Mutating a minibinder against a CO dehydrogenase flavoprotein domain

The binder covers a surface made of two β-strands, rich in small and nonpolar residues, and a neighbouring helix bearing hydrophobic side chains and arginines. This surface belongs to the target, a CO dehydrogenase flavoprotein C-terminal domain-containing protein. All structures and verdicts on binding here come from computation rather than experiment.

Target sequence: MAAVAVQISLDSSGVCSYAGIGLTAVGNTNLRAKKAEQTILGKTLDDKVIEEAAQAASEECKPVDDPLRGSAEYKRAMVKVLTKRALKRALERAKGGV

Starting binder, 94 residues: SNFLNENYLGMSFEMTAKQRRVIVKFLEKALKEAKKNKPDNKDLIELLEMTIKVLKAVPPRPDGDMILEIPVPKKDKDDAKIVRRIIEDAIRAA

The two are predicted to dock like this:
């Protein structure tokens, strides 16, 4: 099973000033998706940038095969979906939360 | 892929930095109790451990909410409900 935790901050112009993207795969390793974080840092987040970050997170994660929850390839696809969802929601919160 | 819709119960949470600290404390207490009282429930223990680890992977910041996404296989929906309740109780307590 993979889980994703995301926190972003926007400056007054709406540009991403902080990005934290945490991933975990079953097997107890904490992982920061540093390439995904750098993909969004310093940018205005739109659908294209979010998709690029989610793709980067899926490529840099190191999932472990799990007979109960599927292959490493399946877990990479899950990371991409979850990261995209989390970033979209984090952006909505950052815009609405001021 | 939309694999989450067919085989997984998605859990999504939004939390402030204060709420995150309380959530981690509640989850750690629940993990300790589960290891002591229900050590055979490995799936619940693993879900608790994974949730704590991912929340700790990104240190909290005061200027933004943290979003947590946890896909739980539908076969484990009872464990998901336990974790959801713990997080909701922690948010209420914060």

The binder's second strand pairs with the target's backbone at Val4 and Val6. Its third helix and the following loop lie across the target's strands, while its first helix and first strand meet the target's helix. Each trial mutates the baseline, meaning the best design so far, and is compared with it.

Trial 1 is N5T+L68E. The predicted outcome is a large loss of affinity. In the binder's first helix, Asn5 brushes target Arg85, whereas threonine makes no lasting contact. Position 68, in the binder's second strand, only grazes target Val4 and Ala5 with either side chain. A charge beside these nonpolar residues may be costly, but the two mutations cannot be separated.

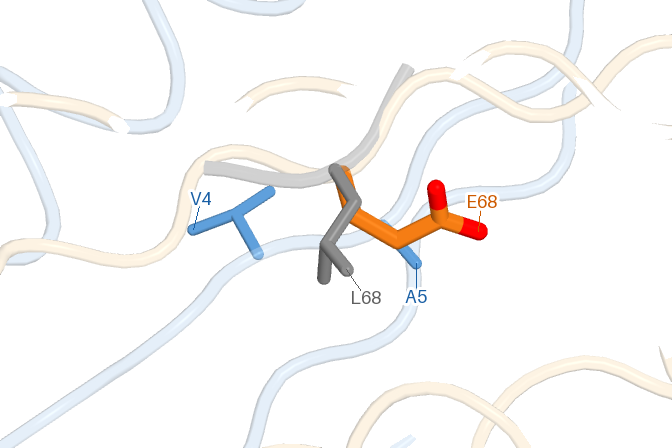
L68E beside target Val4 and Ala5, with the old side chain gray, the new one orange and the target's residues blue. Dashes in these pictures mark polar contacts in a single prediction; the description keeps to bonds found in a majority of the models.

In trial 2, the computed effect of E69Y on binding is neutral. This second-strand position keeps its backbone hydrogen bond to target Val4 and its contacts with Leu82 and Ala86, and tyrosine also reaches Arg85. Other contacts come and go, and the baseline stands.

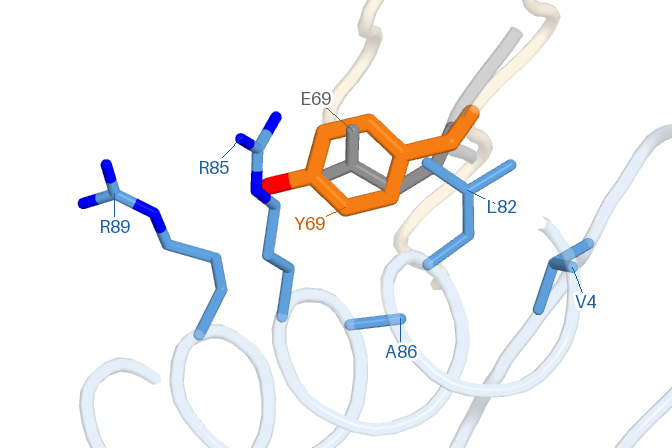
E69Y with target Val4, Leu82, Arg85, Ala86 and Arg89.

Built into the baseline in trial 3, A57R+I67M is predicted to loosen binding greatly. Binder Arg57, in the third helix, rests against target Gly22 and Leu31, where alanine made little contact. On the binder's second strand, Met67 keeps isoleucine's backbone bond to target Val6 and its contacts with Ala86, Arg89 and Ala90, and adds Arg93. These added contacts do not explain the loss.

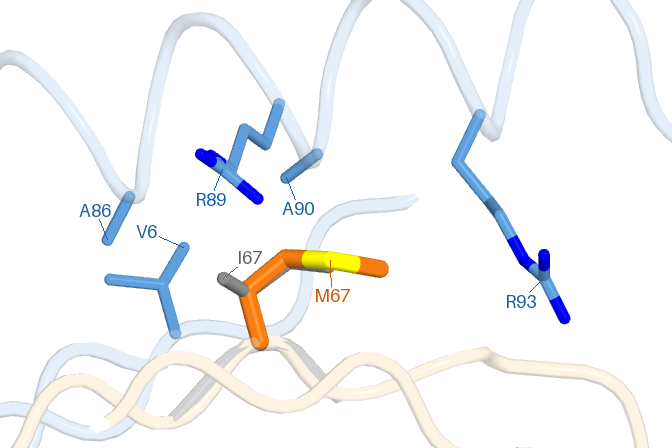
I67M with target Val6, Ala86, Arg89, Ala90 and Arg93.

In trial 4, L68M is expected to make the binder less potent than the baseline. Methionine, like leucine, only skims target Val4 and Ala5, while binder Leu47 loses touch with target Met1. With so little direct contact at position 68, the cost may come from a change in the binder's own packing.

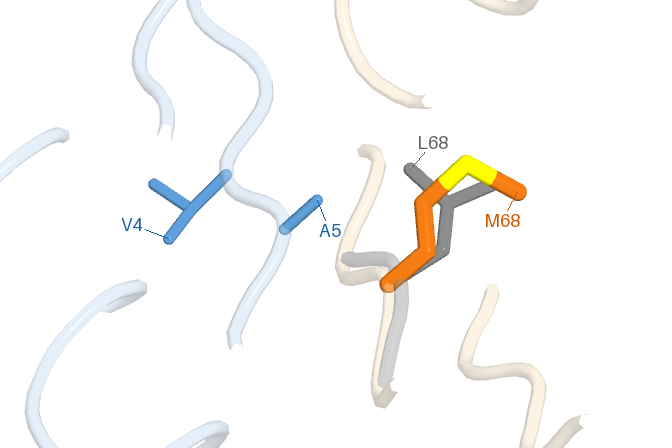
L68M beside target Val4 and Ala5.

Following S1M+S12W in trial 5, the modelled complex is less stable. The binder's first residue has no steady partner either way. In its first strand, Ser12 hydrogen-bonds to target Arg89; tryptophan leans against that arginine instead, and binder Glu14 loses its salt bridge to it. The bulky ring plausibly disrupts this polar cluster, though it is not tested alone.

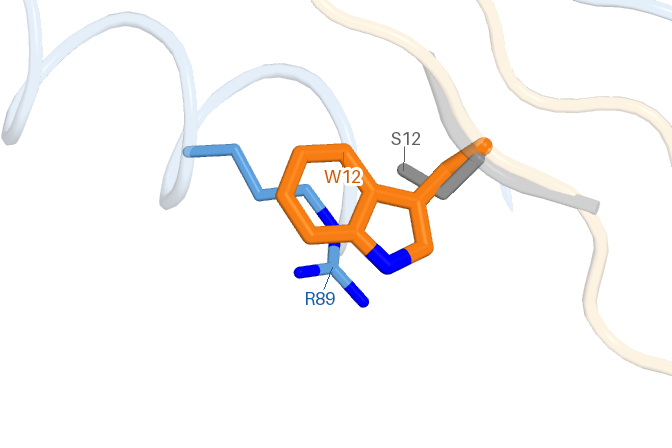
S12W beside target Arg89.

Trial 6 is G64S. The predicted outcome is essentially unchanged affinity. This binder loop position keeps its backbone hydrogen bond to target Gln7, and serine adds a side-chain bond to the same residue. Polar groups give up water to bond with each other, which may be why nothing is gained.

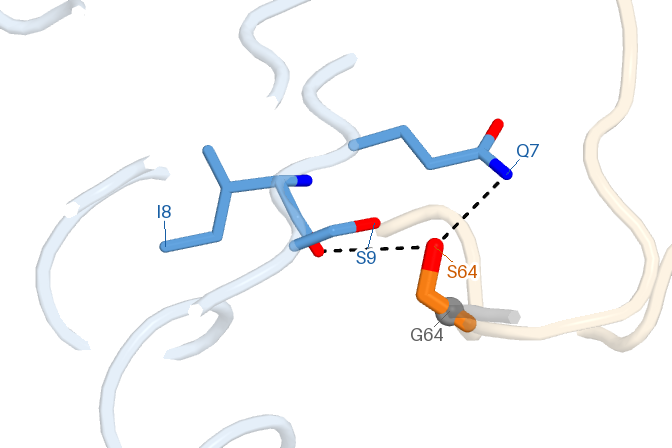
G64S with target Gln7, Ile8 and Ser9.

In trial 7, the predicted effect of I70L is neutral. Leucine at this second-strand position reaches target Ala3, where isoleucine had no consistent contact. Meanwhile binder Phe3 and Tyr8 let go of target Tyr74, and binder Leu47 of target Met1, perhaps cancelling any benefit.

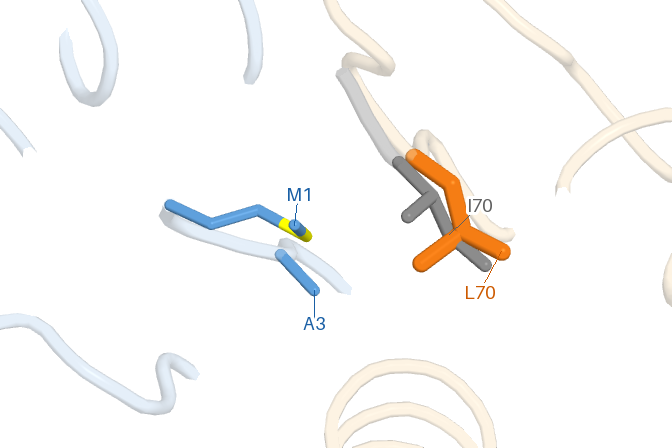
I70L with target Met1 and Ala3.

Introduced in trial 8, V54N sharply loosens predicted binding. Val54, in the binder's third helix, nestles among target Ala3, Val4, Ala5, Leu23 and Thr24. Asparagine keeps most of these neighbours and hydrogen-bonds to Thr24 and to the backbone of Ala3, Ala5 and Gly22. Those bonds probably fail to repay the cost of burying an amide in a largely nonpolar patch.

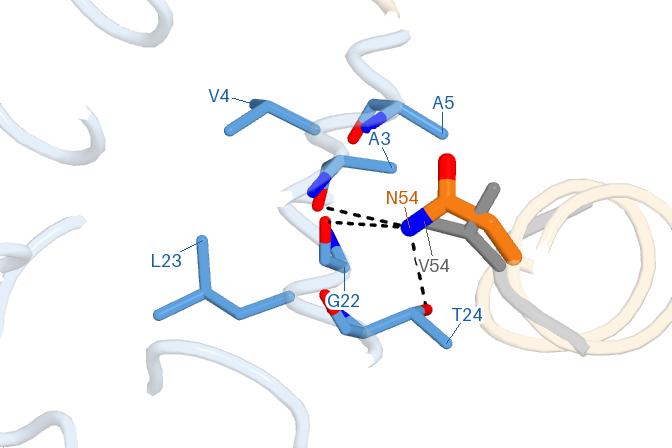
V54N among target Ala3, Val4, Ala5, Gly22, Leu23 and Thr24.

In trial 9, V58I+M66L is expected to make the binder more potent. In the loop after the binder's third helix, Val58 touches target Gly20 and Ile21; the larger isoleucine also reaches Ala5, Val6 and Gly22. On the binder's second strand, Leu66 sits against target Ala5 as methionine did. Fuller nonpolar coverage of these small residues is a likely reason, although neither mutation can take sole credit. Both enter the baseline.

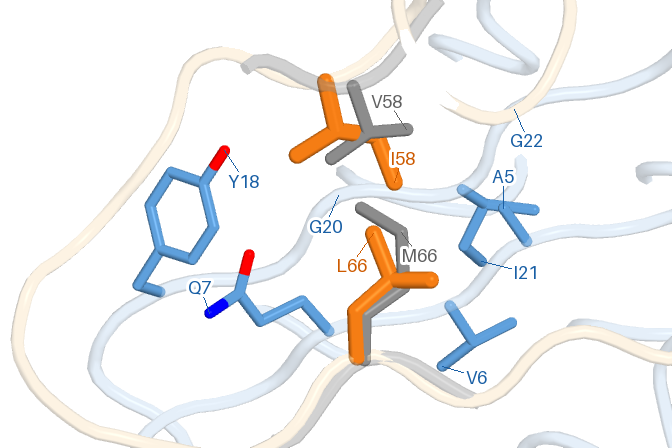
V58I+M66L with target Ala5, Val6, Gln7, Tyr18, Gly20, Ile21 and Gly22.

Following L68A+K75Q in trial 10, the computed complex is about as stable as the new baseline, and neither mutation is kept. Binder Ala68 remains at the fringe of target Val4 and Ala5, and binder loop position 75 has no regular contact before or after. Position 68 apparently can shrink, so the earlier losses may reflect what was introduced more than the removal of leucine.

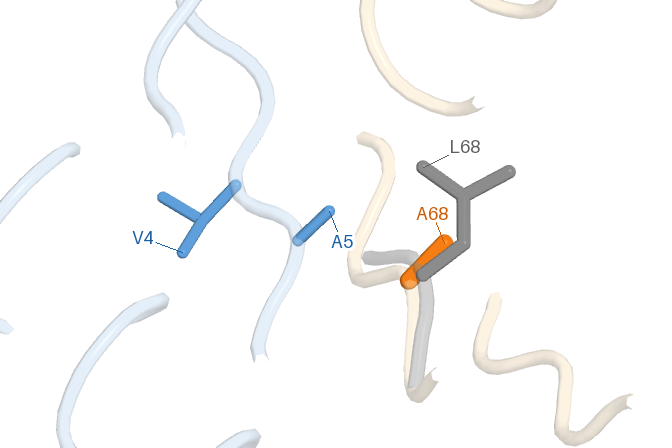
L68A beside target Val4 and Ala5.

In trial 11, the Y8G+R61Q form is predicted to perform on a par with the baseline, which stays. Glycine in the binder's first strand gives up tyrosine's hydrogen bond to target Tyr74 and its contacts with Tyr74 and Met78. In the binder's loop, Gln61 lies against target Gln7 and Tyr18 as arginine did, adding a hydrogen bond to Tyr18. Either binder Tyr8 contributes little or the changes offset each other.

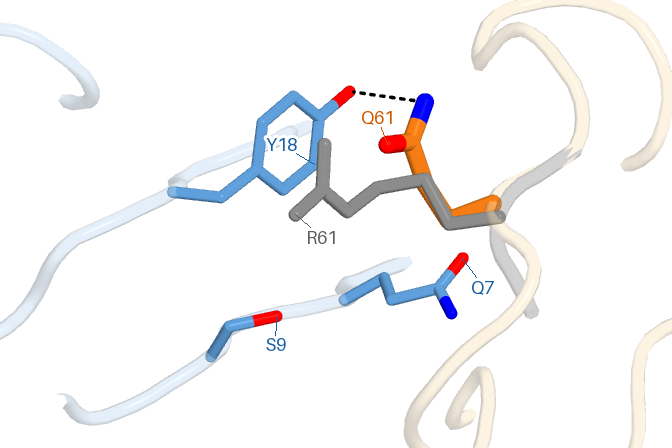
R61Q with target Gln7, Ser9 and Tyr18.

Trial 12 is P71A. The predicted outcome is a gain of affinity. Pro71, in the binder's second strand, touches target Ala2, Met78 and Leu82, but proline has no backbone NH to donate. Alanine has one, and it forms a backbone hydrogen bond with Ala2 while staying against Met78 and Leu82. The longer strand pairing probably explains the gain, and P71A joins the baseline.

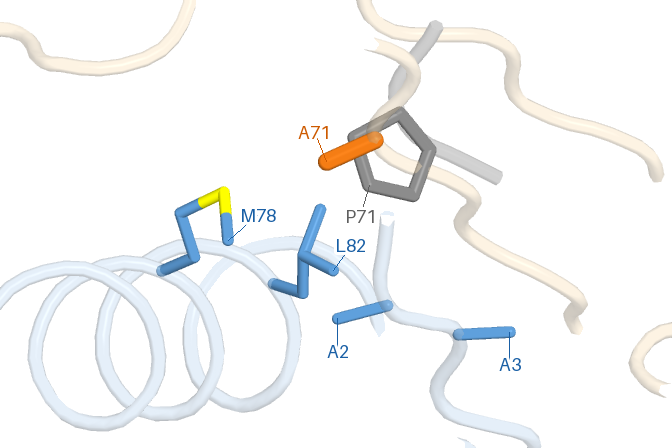
P71A with target Ala2, Ala3, Met78 and Leu82.

Trial 13 brings M50L+I58D, and predicted affinity falls. Leu50, in the binder's third helix, keeps methionine's contacts with target Met1, Ala2, Ala3, Thr24 and Ala25. Binder Asp58 loses isoleucine's hold on target Ala5, Val6, Gly20 and Ile21. A carboxylate suits that nonpolar patch poorly, making I58D the likelier cause, though it is not isolated.

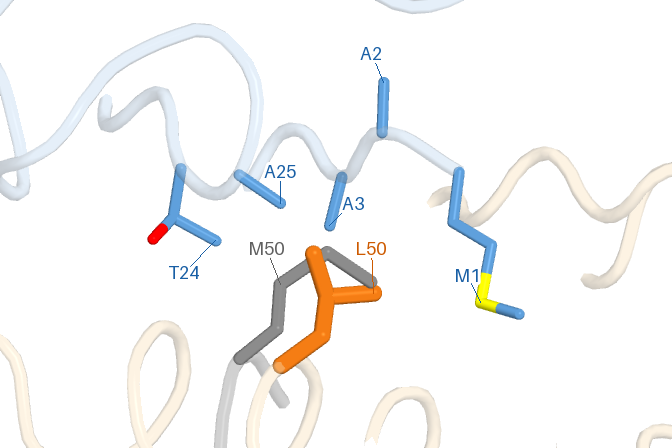
M50L with target Met1, Ala2, Ala3, Thr24 and Ala25.

In trial 14, the modelled effect of I58V+D65Q is neutral. Binder Val58 retains target Ala5, Gly20 and Ile21 but no longer reaches Val6, and glutamine at loop position 65 gives up aspartate's salt bridge to target Arg93. Neither that bridge nor isoleucine's extra carbon seems essential here, a further caution against crediting trial 9 to V58I alone.

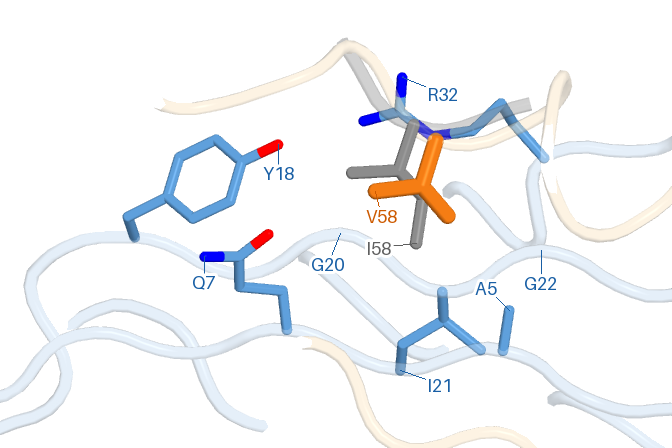
I58V with target Ala5, Gln7, Tyr18, Gly20, Ile21, Gly22 and Arg32.

Added to the baseline in trial 15, D76V is predicted to preserve binding. This binder loop position only brushes target Met1, as aspartate or as valine, so it probably lies too far out for its charge to matter.

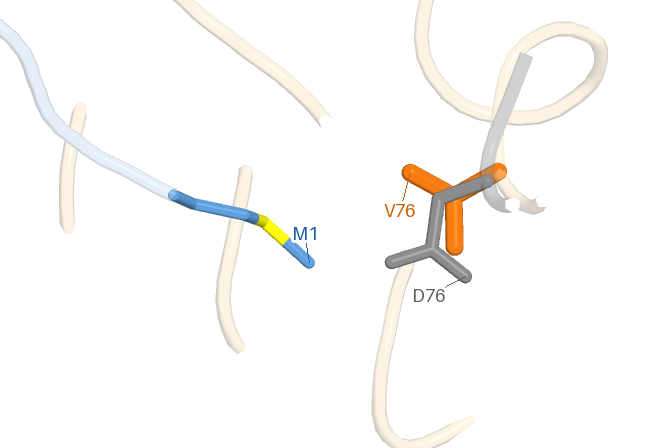
D76V near target Met1.

In trial 16, E69I is expected to leave the binder about equally potent. Isoleucine keeps the backbone bond to target Val4 and the contacts with Arg85 and Ala86, but loses Leu82 and glutamate's salt bridge to Arg85. Together with trial 2, this suggests that the side chain can vary while the strand pairing holds.

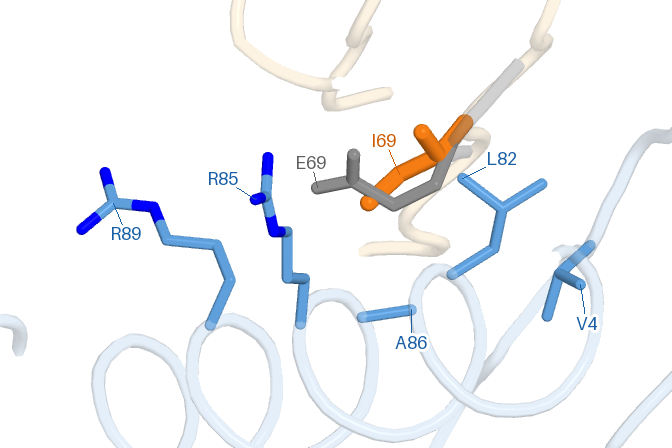
E69I with target Val4, Leu82, Arg85, Ala86 and Arg89.

The best design is the baseline set in trial 12. It carries V58I+M66L+P71A and is predicted to bind far better than the starting binder.

Final binder: SNFLNENYLGMSFEMTAKQRRVIVKFLEKALKEAKKNKPDNKDLIELLEMTIKVLKAIPPRPDGDLILEIAVPKKDKDDAKIVRRIIEDAIRAA

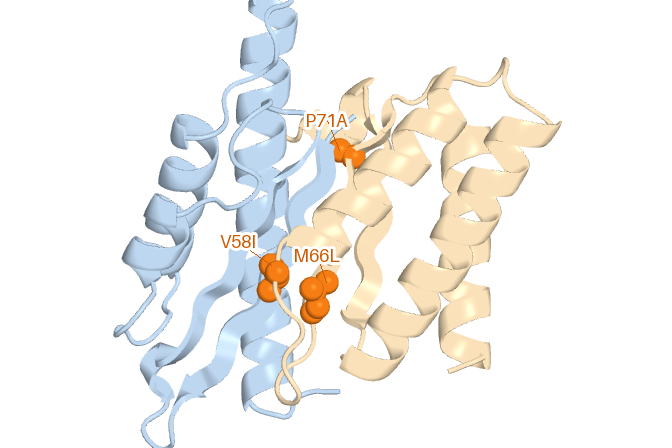
The whole final complex, with the target pale blue, the binder pale orange and the side chains changed by V58I+M66L+P71A as orange spheres.

Against this target, the predictions favor a binder strand whose positions 67, 69 and 71 pair with the backbone of target Val6, Val4 and Ala2. Alanine is preferred to proline at 71, while 69 accepts glutamate, tyrosine or isoleucine. They also favor nonpolar cover for the target's strands, supplied by binder Met50, Val54, Leu66 and isoleucine or valine at 58. Along the target's helix, the best design keeps binder Ile67 against target Ala86 and Ala90, and binder Ser12 and Glu14 as polar partners for target Arg89.

The predictions argue against asparagine at binder position 54 and methionine at 68. Less certainly, because these come in paired mutations, they disfavor acidic residues at 58 or 68, tryptophan at 12, and Arg57 together with Met67. Extra side-chain hydrogen bonds bring no evident benefit by themselves; the predicted gains accompany closer nonpolar fit and extended backbone pairing.